Designing a minibinder against a CoA-binding domain protein

The target is a CoA-binding domain-containing protein from Pseudomonadota bacteria. The site spans surface loops and parts of nearby helices, mixing charged and nonpolar side chains.

Target sequence: MRTITQILRDSKIIAIVGMSNKEDRASNEVGAYLQHNGYRILPVNPSYAGQTIHGETVYASLQEAADAIAGSGQRIDIVDCFRKSEDIGPIARDAIAVRASCLWMQLDIENQAAADLARAAGLDVVMNHCIKIEHRSLEG

Starting binder, with 63 residues and three helices: MKIKNMSEEELRKLIEEYLEREQAEEMSPRAFEVYKEMLVEGFLRRLRENPEKYKKKLEDYFF

This is the structural model for those sequences.
């Protein structure tokens, strides 16, 4: 599997599952950071579907986000999860279905069954890491 | 209680408390401690850029 450094340097498009529209939430701050650093973010949250966060449409599902970029030949590189550990299973299945390259679980989010499933399908998996913290540690 | 009479330390502690409460439904206290510096830095930046708005946000939340 690729290292965290390789994943971050190879990726362009990051779907953020569970992204909040409130600027004081961690998912919103991380999304802003990633966008500022050149990633295209795709917010995914059924509660906010149809809204705009950081200038991006919020999708109701990972499949809808993937469909929105498929016409340009693009695909989701990282599925970045801001959901409880027990809720990751369905997200992992969706990440596999859309052929994402990496399943990423934020701090204090771990689901070994979901990780095993995603790895068996060929995805890289990161658990219990903040993607912003890891990105800031990259060499210039 | 008014924010204008707070020291920098008192204000930072109030911001930390506000941010922790904002995450409480979705984030463990352990995870919050790791995200805390990022969240506080973000709030402080927004406060510097628009002091009236963000002071009012804290005042409305706590008072």
């Amino acid at each position: 599997m690729r290292t965290i450094t390789q994943i971050l340097r190879d990726s362009k498009i990051i779907a953020i599952v569970g992204m909040s529209n409130k600027e004081d939430r961690a998912s919103n701050e991380v999304g802003a950071y990633l966008q500022h650093n050149g990633y295209r973010i795709l917010p995914v949250n059924p509660s906010y579907a149809g809204q705009t966060i950081h200038g991006e449409t919020v999708y109701a599902s990972l499949q809808e986000a993937a469909d929105a970029i498929a016409g340009s030949g693009q695909r989701i590189d990282i599925v970045d999860c801001f959901r409880k550990s027990e809720d990751i299973g369905p997200i992992a299945r969706d990440a596999i279905a859309v052929r994402a390259s990496c399943l990423w679980m934020q701090l204090d989010i771990e689901n070994q069954a979901a990780a095993d499933l995603a790895r068996a399908a060929g995805l890289d998996v990161v658990m219990n890491h903040c993607i912003k913290i890891e990105h800031r540690s990259l060499e210039g | 209680m008014k924010i204008k009479n707070m020291s920098e330390e008192e204000l930072r502690k109030l911001i930390e408390e506000y941010l922790e409460r904002e995450q409480a439904e979705e984030m463990s206290p352990r995870a919050f401690e790791v995200y805390k510096e990022m969240l506080v830095e973000g709030f402080l930046r927004r406060l510097r850029e628009n002091p009236e708005k963000y002071k009012k946000k804290l005042e409305d939340y706590f008072f």

Initially, the binder's first helix lies against target Asp24 and Arg25, its second runs past target Leu107, Ala26 and Glu29, and its third reaches target Glu23. All structures and effects here are computed predictions, not measurements. Each trial mutates the working design, meaning the best design so far.

Would M38K/K57H be considered an affinity-maturing change?

Result: No, predicted affinity erodes sharply. Binder Met38 rests against target Ala26, Glu29, Val30 and Lys132. Lysine keeps only the Lys132 contact and brings a positive charge near target Arg136. Histidine at 57 gives up salt bridges to target Glu23 and Asp24, so either mutation could be costly.

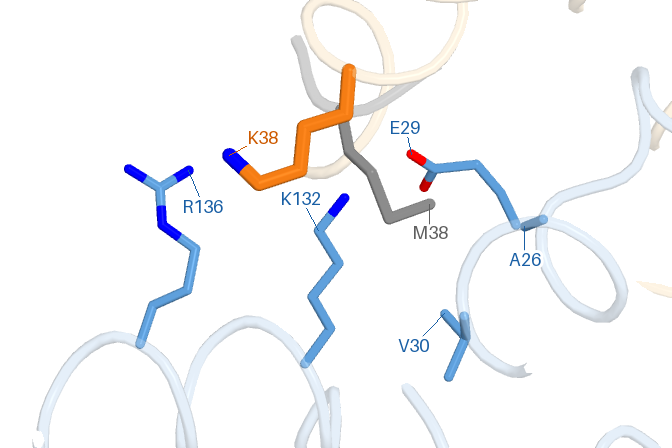
M38K beside target Ala26, Glu29, Val30, Lys132 and Arg136, with the old side chain gray, the new one orange and target residues blue. Here and below, any dashes link polar atoms that lie close in one sampled model; the text counts only contacts that most of the models share.

Does Y35M/L39H help, hurt or make no difference?

Result: It hurts predicted binding badly. In the second helix, binder Tyr35 nestles against target Ala26, Leu107 and Cys130 while hydrogen bonding to Gln106 and the Leu107 backbone. Binder Leu39 covers target Ala26 and Glu29. The variant cannot be placed reliably, so we can only infer that the lost ring, hydroxyl or leucine packing matters.

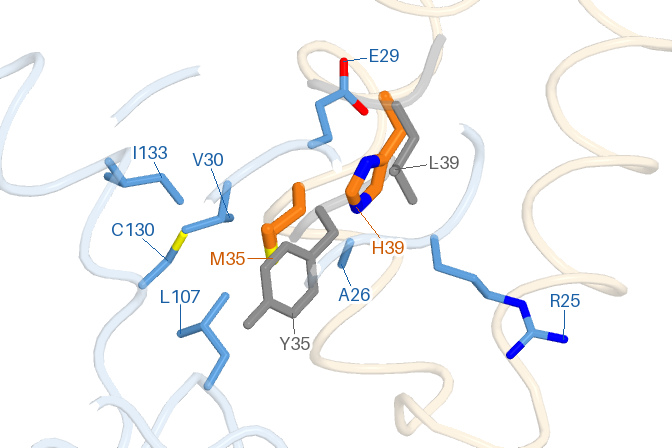
Y35M/L39H near target Ala26, Glu29, Leu107 and Cys130.

Which binds more strongly, Y35E/L39R or the working design?

Result: The working design, by a wide predicted margin. The same positions now carry charges, and no dependable binding arrangement emerges. Burying charge against target Ala26 and Leu107 is probably unfavorable.

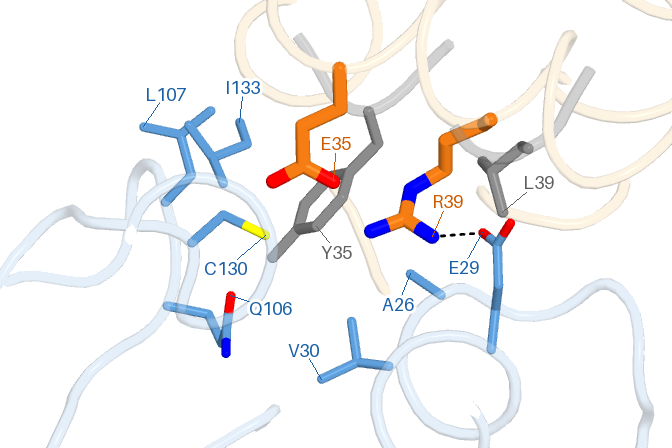
Y35E/L39R with target Ala26, Glu29, Gln106 and Leu107.

Does G42Y/R46Y mature affinity?

Result: No, predicted affinity stays about flat. Binder Gly42 only grazes target Glu29, whereas tyrosine contacts target Glu23, Asn28, Glu29 and Ala32 and hydrogen bonds to Asn28. Tyrosine at 46 still touches target Glu23 but loses arginine's salt bridges to Glu23, Asp24 and Glu29. Gains and losses may cancel, and the pair is not kept.

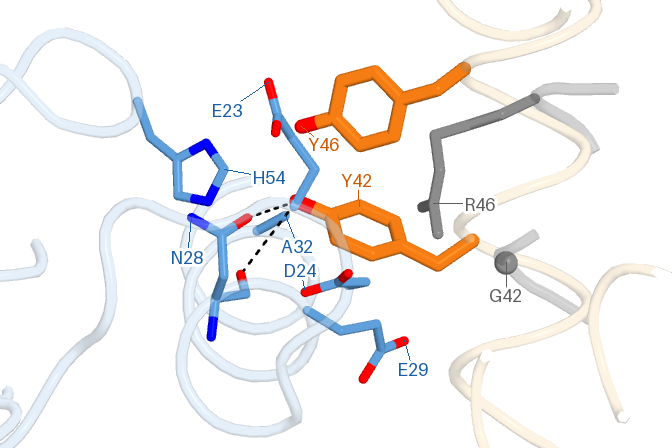
G42Y/R46Y beside target Glu23, Asp24, Asn28, Glu29 and Ala32.

Is Q23D/Y35F helpful, harmful or neutral?

Result: Very harmful, the prediction says. Binder Gln23 hydrogen bonds to the target backbone at Asp24 and Ala26. Aspartate lacks its donor group, and phenylalanine lacks the hydroxyl of binder Tyr35. Either loss might matter, but the variant's placement is too uncertain to tell.

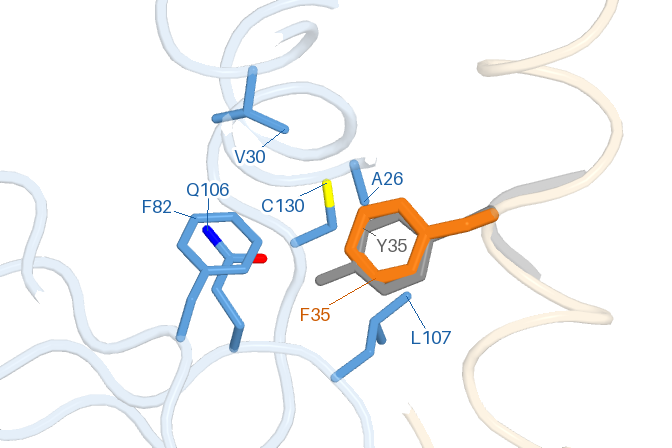
Y35F among target Ala26, Gln106, Leu107 and Cys130.

How does F43R/R46M rank against the working design?

Result: The working design is predicted to bind far more strongly. Binder Phe43 leans on target Asp24, and binder Arg46 pairs with the acidic cluster there. Methionine cannot form salt bridges, and arginine at 43 apparently does not compensate, though there is no trustworthy structure to inspect.

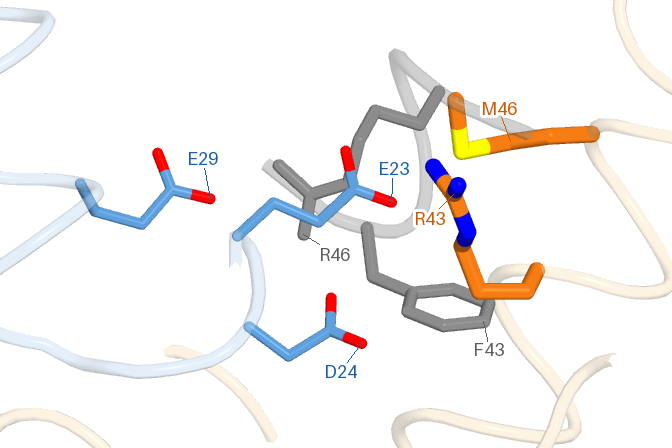
F43R/R46M overlaid on the working design's pose, near target Glu23, Asp24 and Glu29.

Would L19M/E25M count as affinity maturation?

Result: No, modelled affinity drops. Methionine at 19 preserves leucine's contact with target Asp24, while position 25 loses only a glancing touch on target Lys84. The cost may be indirect, since binder Gln23 and Tyr35 lose hydrogen bonds to the target backbone.

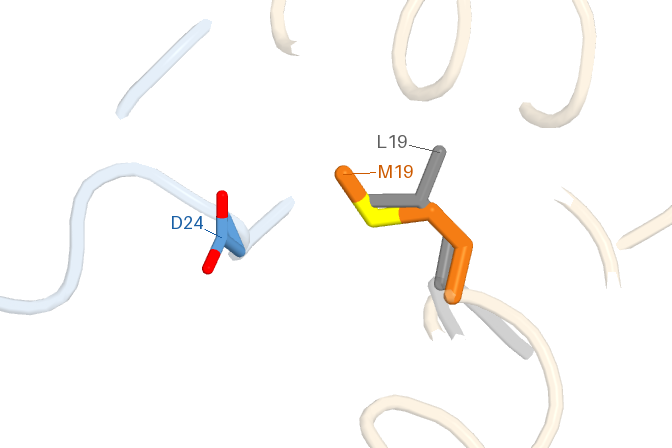
L19M next to target Asp24.

Does L19A/Q23W help, hurt or change nothing?

Result: It hurts predicted binding. Alanine at 19 no longer reaches target Asp24. Tryptophan at 23 lies against target Asp24 and Arg25 without glutamine's backbone hydrogen bonds, and binder Glu22 loses its salt bridge to target Arg25.

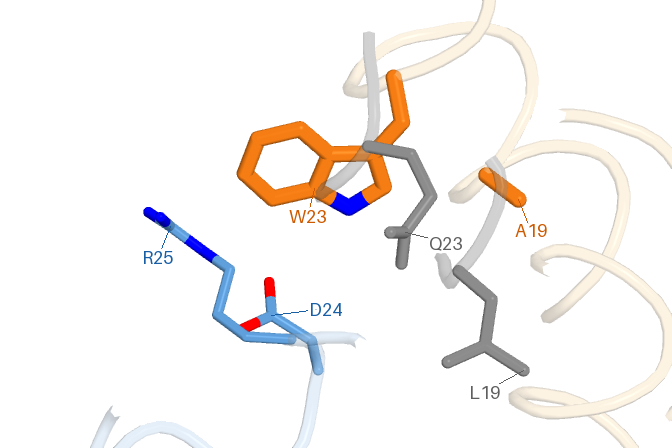
L19A/Q23W by target Asp24 and Arg25, with the old binder overlaid on the new pose.

Which is the stronger binder, F43K/R45H or the working design?

Result: The working design is expected to be much stronger. Binder Arg45 only brushes target Glu29, while binder Phe43 sits against target Asp24. As in the earlier trial that put a positive charge at 43, the complex is unresolved. That hints at a role for the ring, though neither trial isolates it.

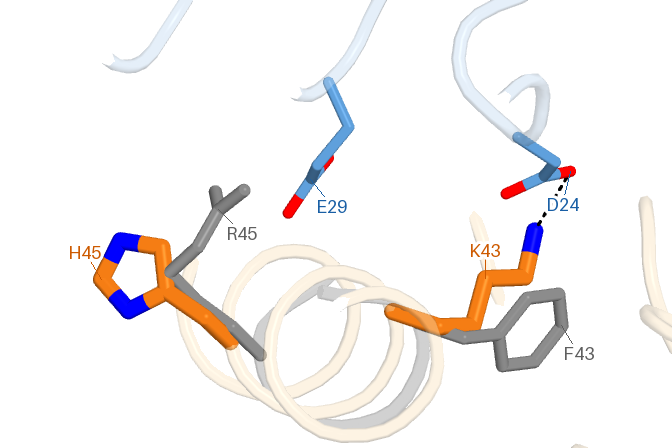
F43K/R45H near target Asp24 and Glu29.

Is Y18K/E22D/M38Y an affinity-maturing change?

Result: No, computed affinity falls steeply. Binder Tyr18 hydrogen bonds to target Asp24, and binder Glu22 pairs with target Arg25. A shorter acid might miss that partner, and a rigid ring at 38 might crowd target Val30 and Lys132. Without a reliable placement, these remain guesses.

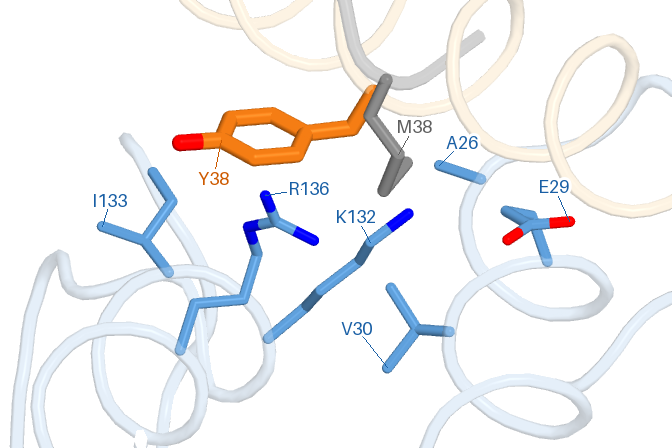
M38Y with target Ala26, Glu29, Val30 and Lys132.

How does Y18K/Y35L rate: helpful, harmful or neutral?

Result: Harmful to predicted binding. Lysine at 18 lets go of target Asp24. Leucine at 35 contacts only target Ala26, losing tyrosine's hydrogen bonds and wider packing, and the binder shifts. Nonpolar character alone may be insufficient there.

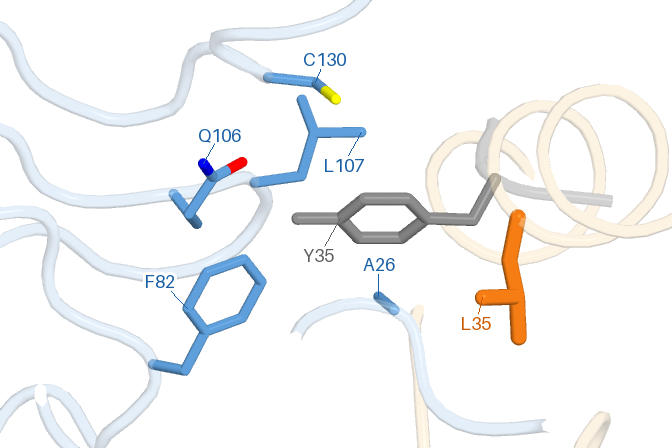
Y35L beside target Ala26, Gln106, Leu107 and Cys130.

Which binds more strongly, E8K/Q23N or the working design?

Result: The variant is predicted to be stronger and becomes the working design. Asparagine at 23 is a shorter amide that keeps the hydrogen bonds to the target's Asp24 and Ala26 backbone. Neighboring binder Glu22 gains packing against target Arg25, perhaps reflecting a snugger fit. Position 8 makes no lasting target contact either way, but its charge reversal could also contribute.

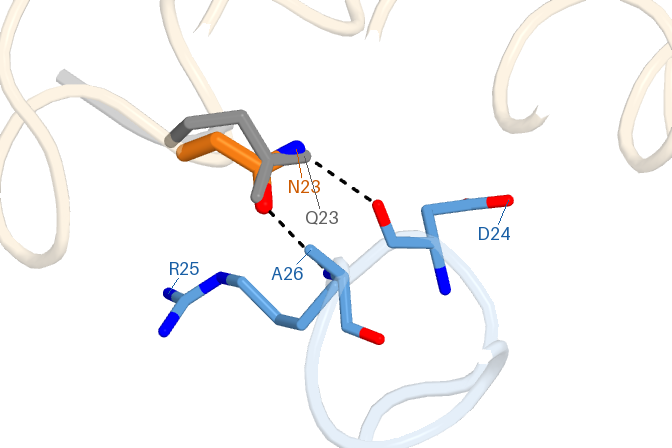
Q23N with target Asp24, Arg25 and Ala26.

Would Y18R/Y35N/Y54V mature affinity?

Result: No, predicted affinity erodes heavily. Arginine at 18 forms a salt bridge with target Asp24 but approaches the like-charged target Arg25. Asparagine at 35 scarcely reaches target Ala26, valine at 54 loses tyrosine's hydrogen bond and packing with target Glu23, and the binder moves.

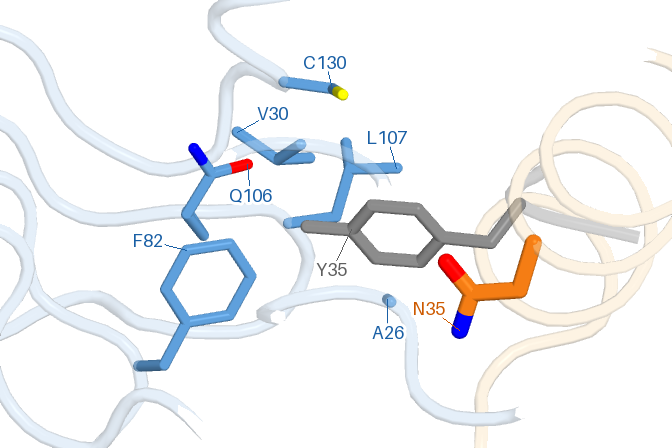
Y35N near target Ala26, Gln106, Leu107 and Cys130.

Does R30L/A31S help, hurt or leave things level?

Result: It hurts greatly in the prediction. Early in the second helix, leucine at 30 removes the salt bridge to target Asp108. Serine at 31 hydrogen bonds to that aspartate but gives up alanine's packing against target Leu107, apparently a poor exchange overall.

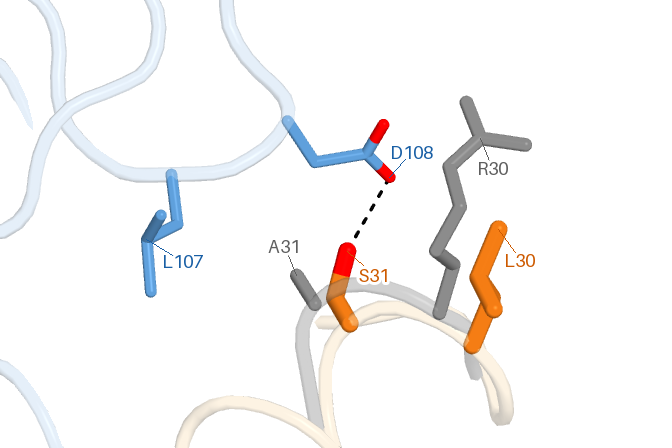
R30L/A31S beside target Leu107 and Asp108.

How does I3V/M27S/E49R rank against the working design?

Result: The variant is modelled as stronger, and all three mutations carry forward. Their own contacts do not explain why: positions 3 and 49 stay off the interface, and loop position 27 still just skims target Ala26. Nearby, however, binder Glu25 gains a salt bridge to target Arg25, and binder Glu26 gains hydrogen bonds to target Ser27. The smaller loop residue may let these neighbors settle.

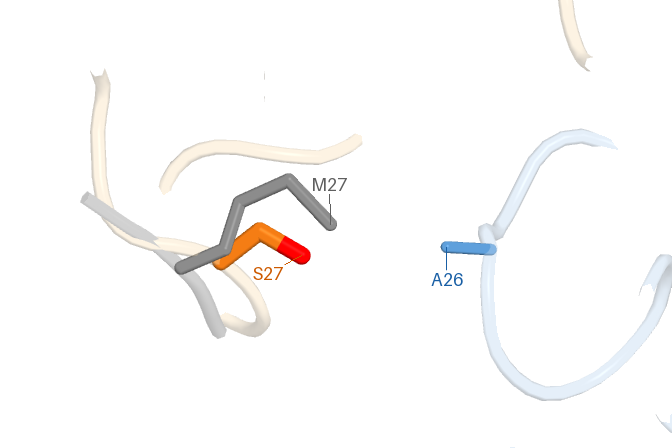
M27S next to target Ala26.

Would N23V/E26T/Y54H be considered affinity-maturing?

Result: No, predicted affinity declines. Valine at 23 touches target Asp24 but cannot supply the amide's hydrogen bonds. Threonine at 26 keeps contact with target Arg25 while losing target Ser27, and histidine at 54 hardly engages target Glu23.

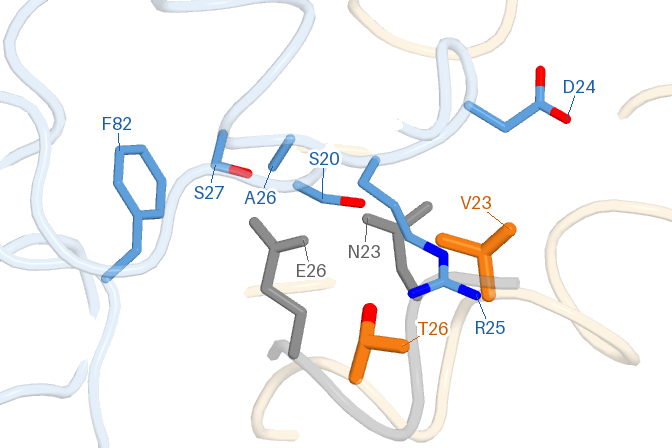
N23V/E26T with target Asp24, Arg25, Ala26 and Ser27.

The best design overall carries I3V/E8K/Q23N/M27S/E49R. It is predicted to bind far better than the start, with a confidently modelled interface.

Final sequence: MKVKNMSKEELRKLIEEYLERENAEESSPRAFEVYKEMLVEGFLRRLRRNPEKYKKKLEDYFF

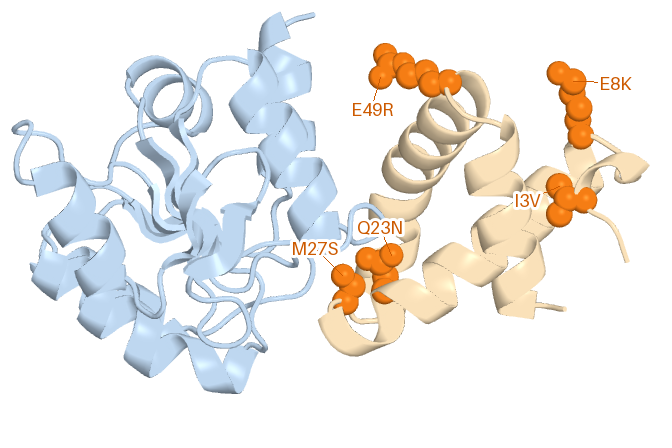
The final complex, with the target pale blue, the binder pale orange and side chains that differ from the start as orange spheres.

What does this target want? Every trial combines mutations, so single-position preferences are inferences. At the center, the predictions favor binder Tyr35, which both packs against target Ala26, Leu107 and Cys130 and hydrogen bonds to Gln106. Every variant replacing it fares worse. Around it, they favor nonpolar side chains at binder Ala31, Met38, Leu39 and Phe43.

At the edges, the predictions favor complementary charges: binder Arg30 for target Asp108, binder Arg46 and Lys57 for target Glu23 and Asp24, and binder Glu22 and Glu25 for target Arg25. Tyrosine at 46 is tolerated alongside tyrosine at 42. They also favor hydrogen bonding from an amide at binder position 23 to the target backbone, and from binder Tyr18, Glu26 and Tyr54 to target Asp24, Ser27 and Glu23, respectively. They argue against putting charge into the nonpolar center, or giving up these polar pairings without compensating contacts.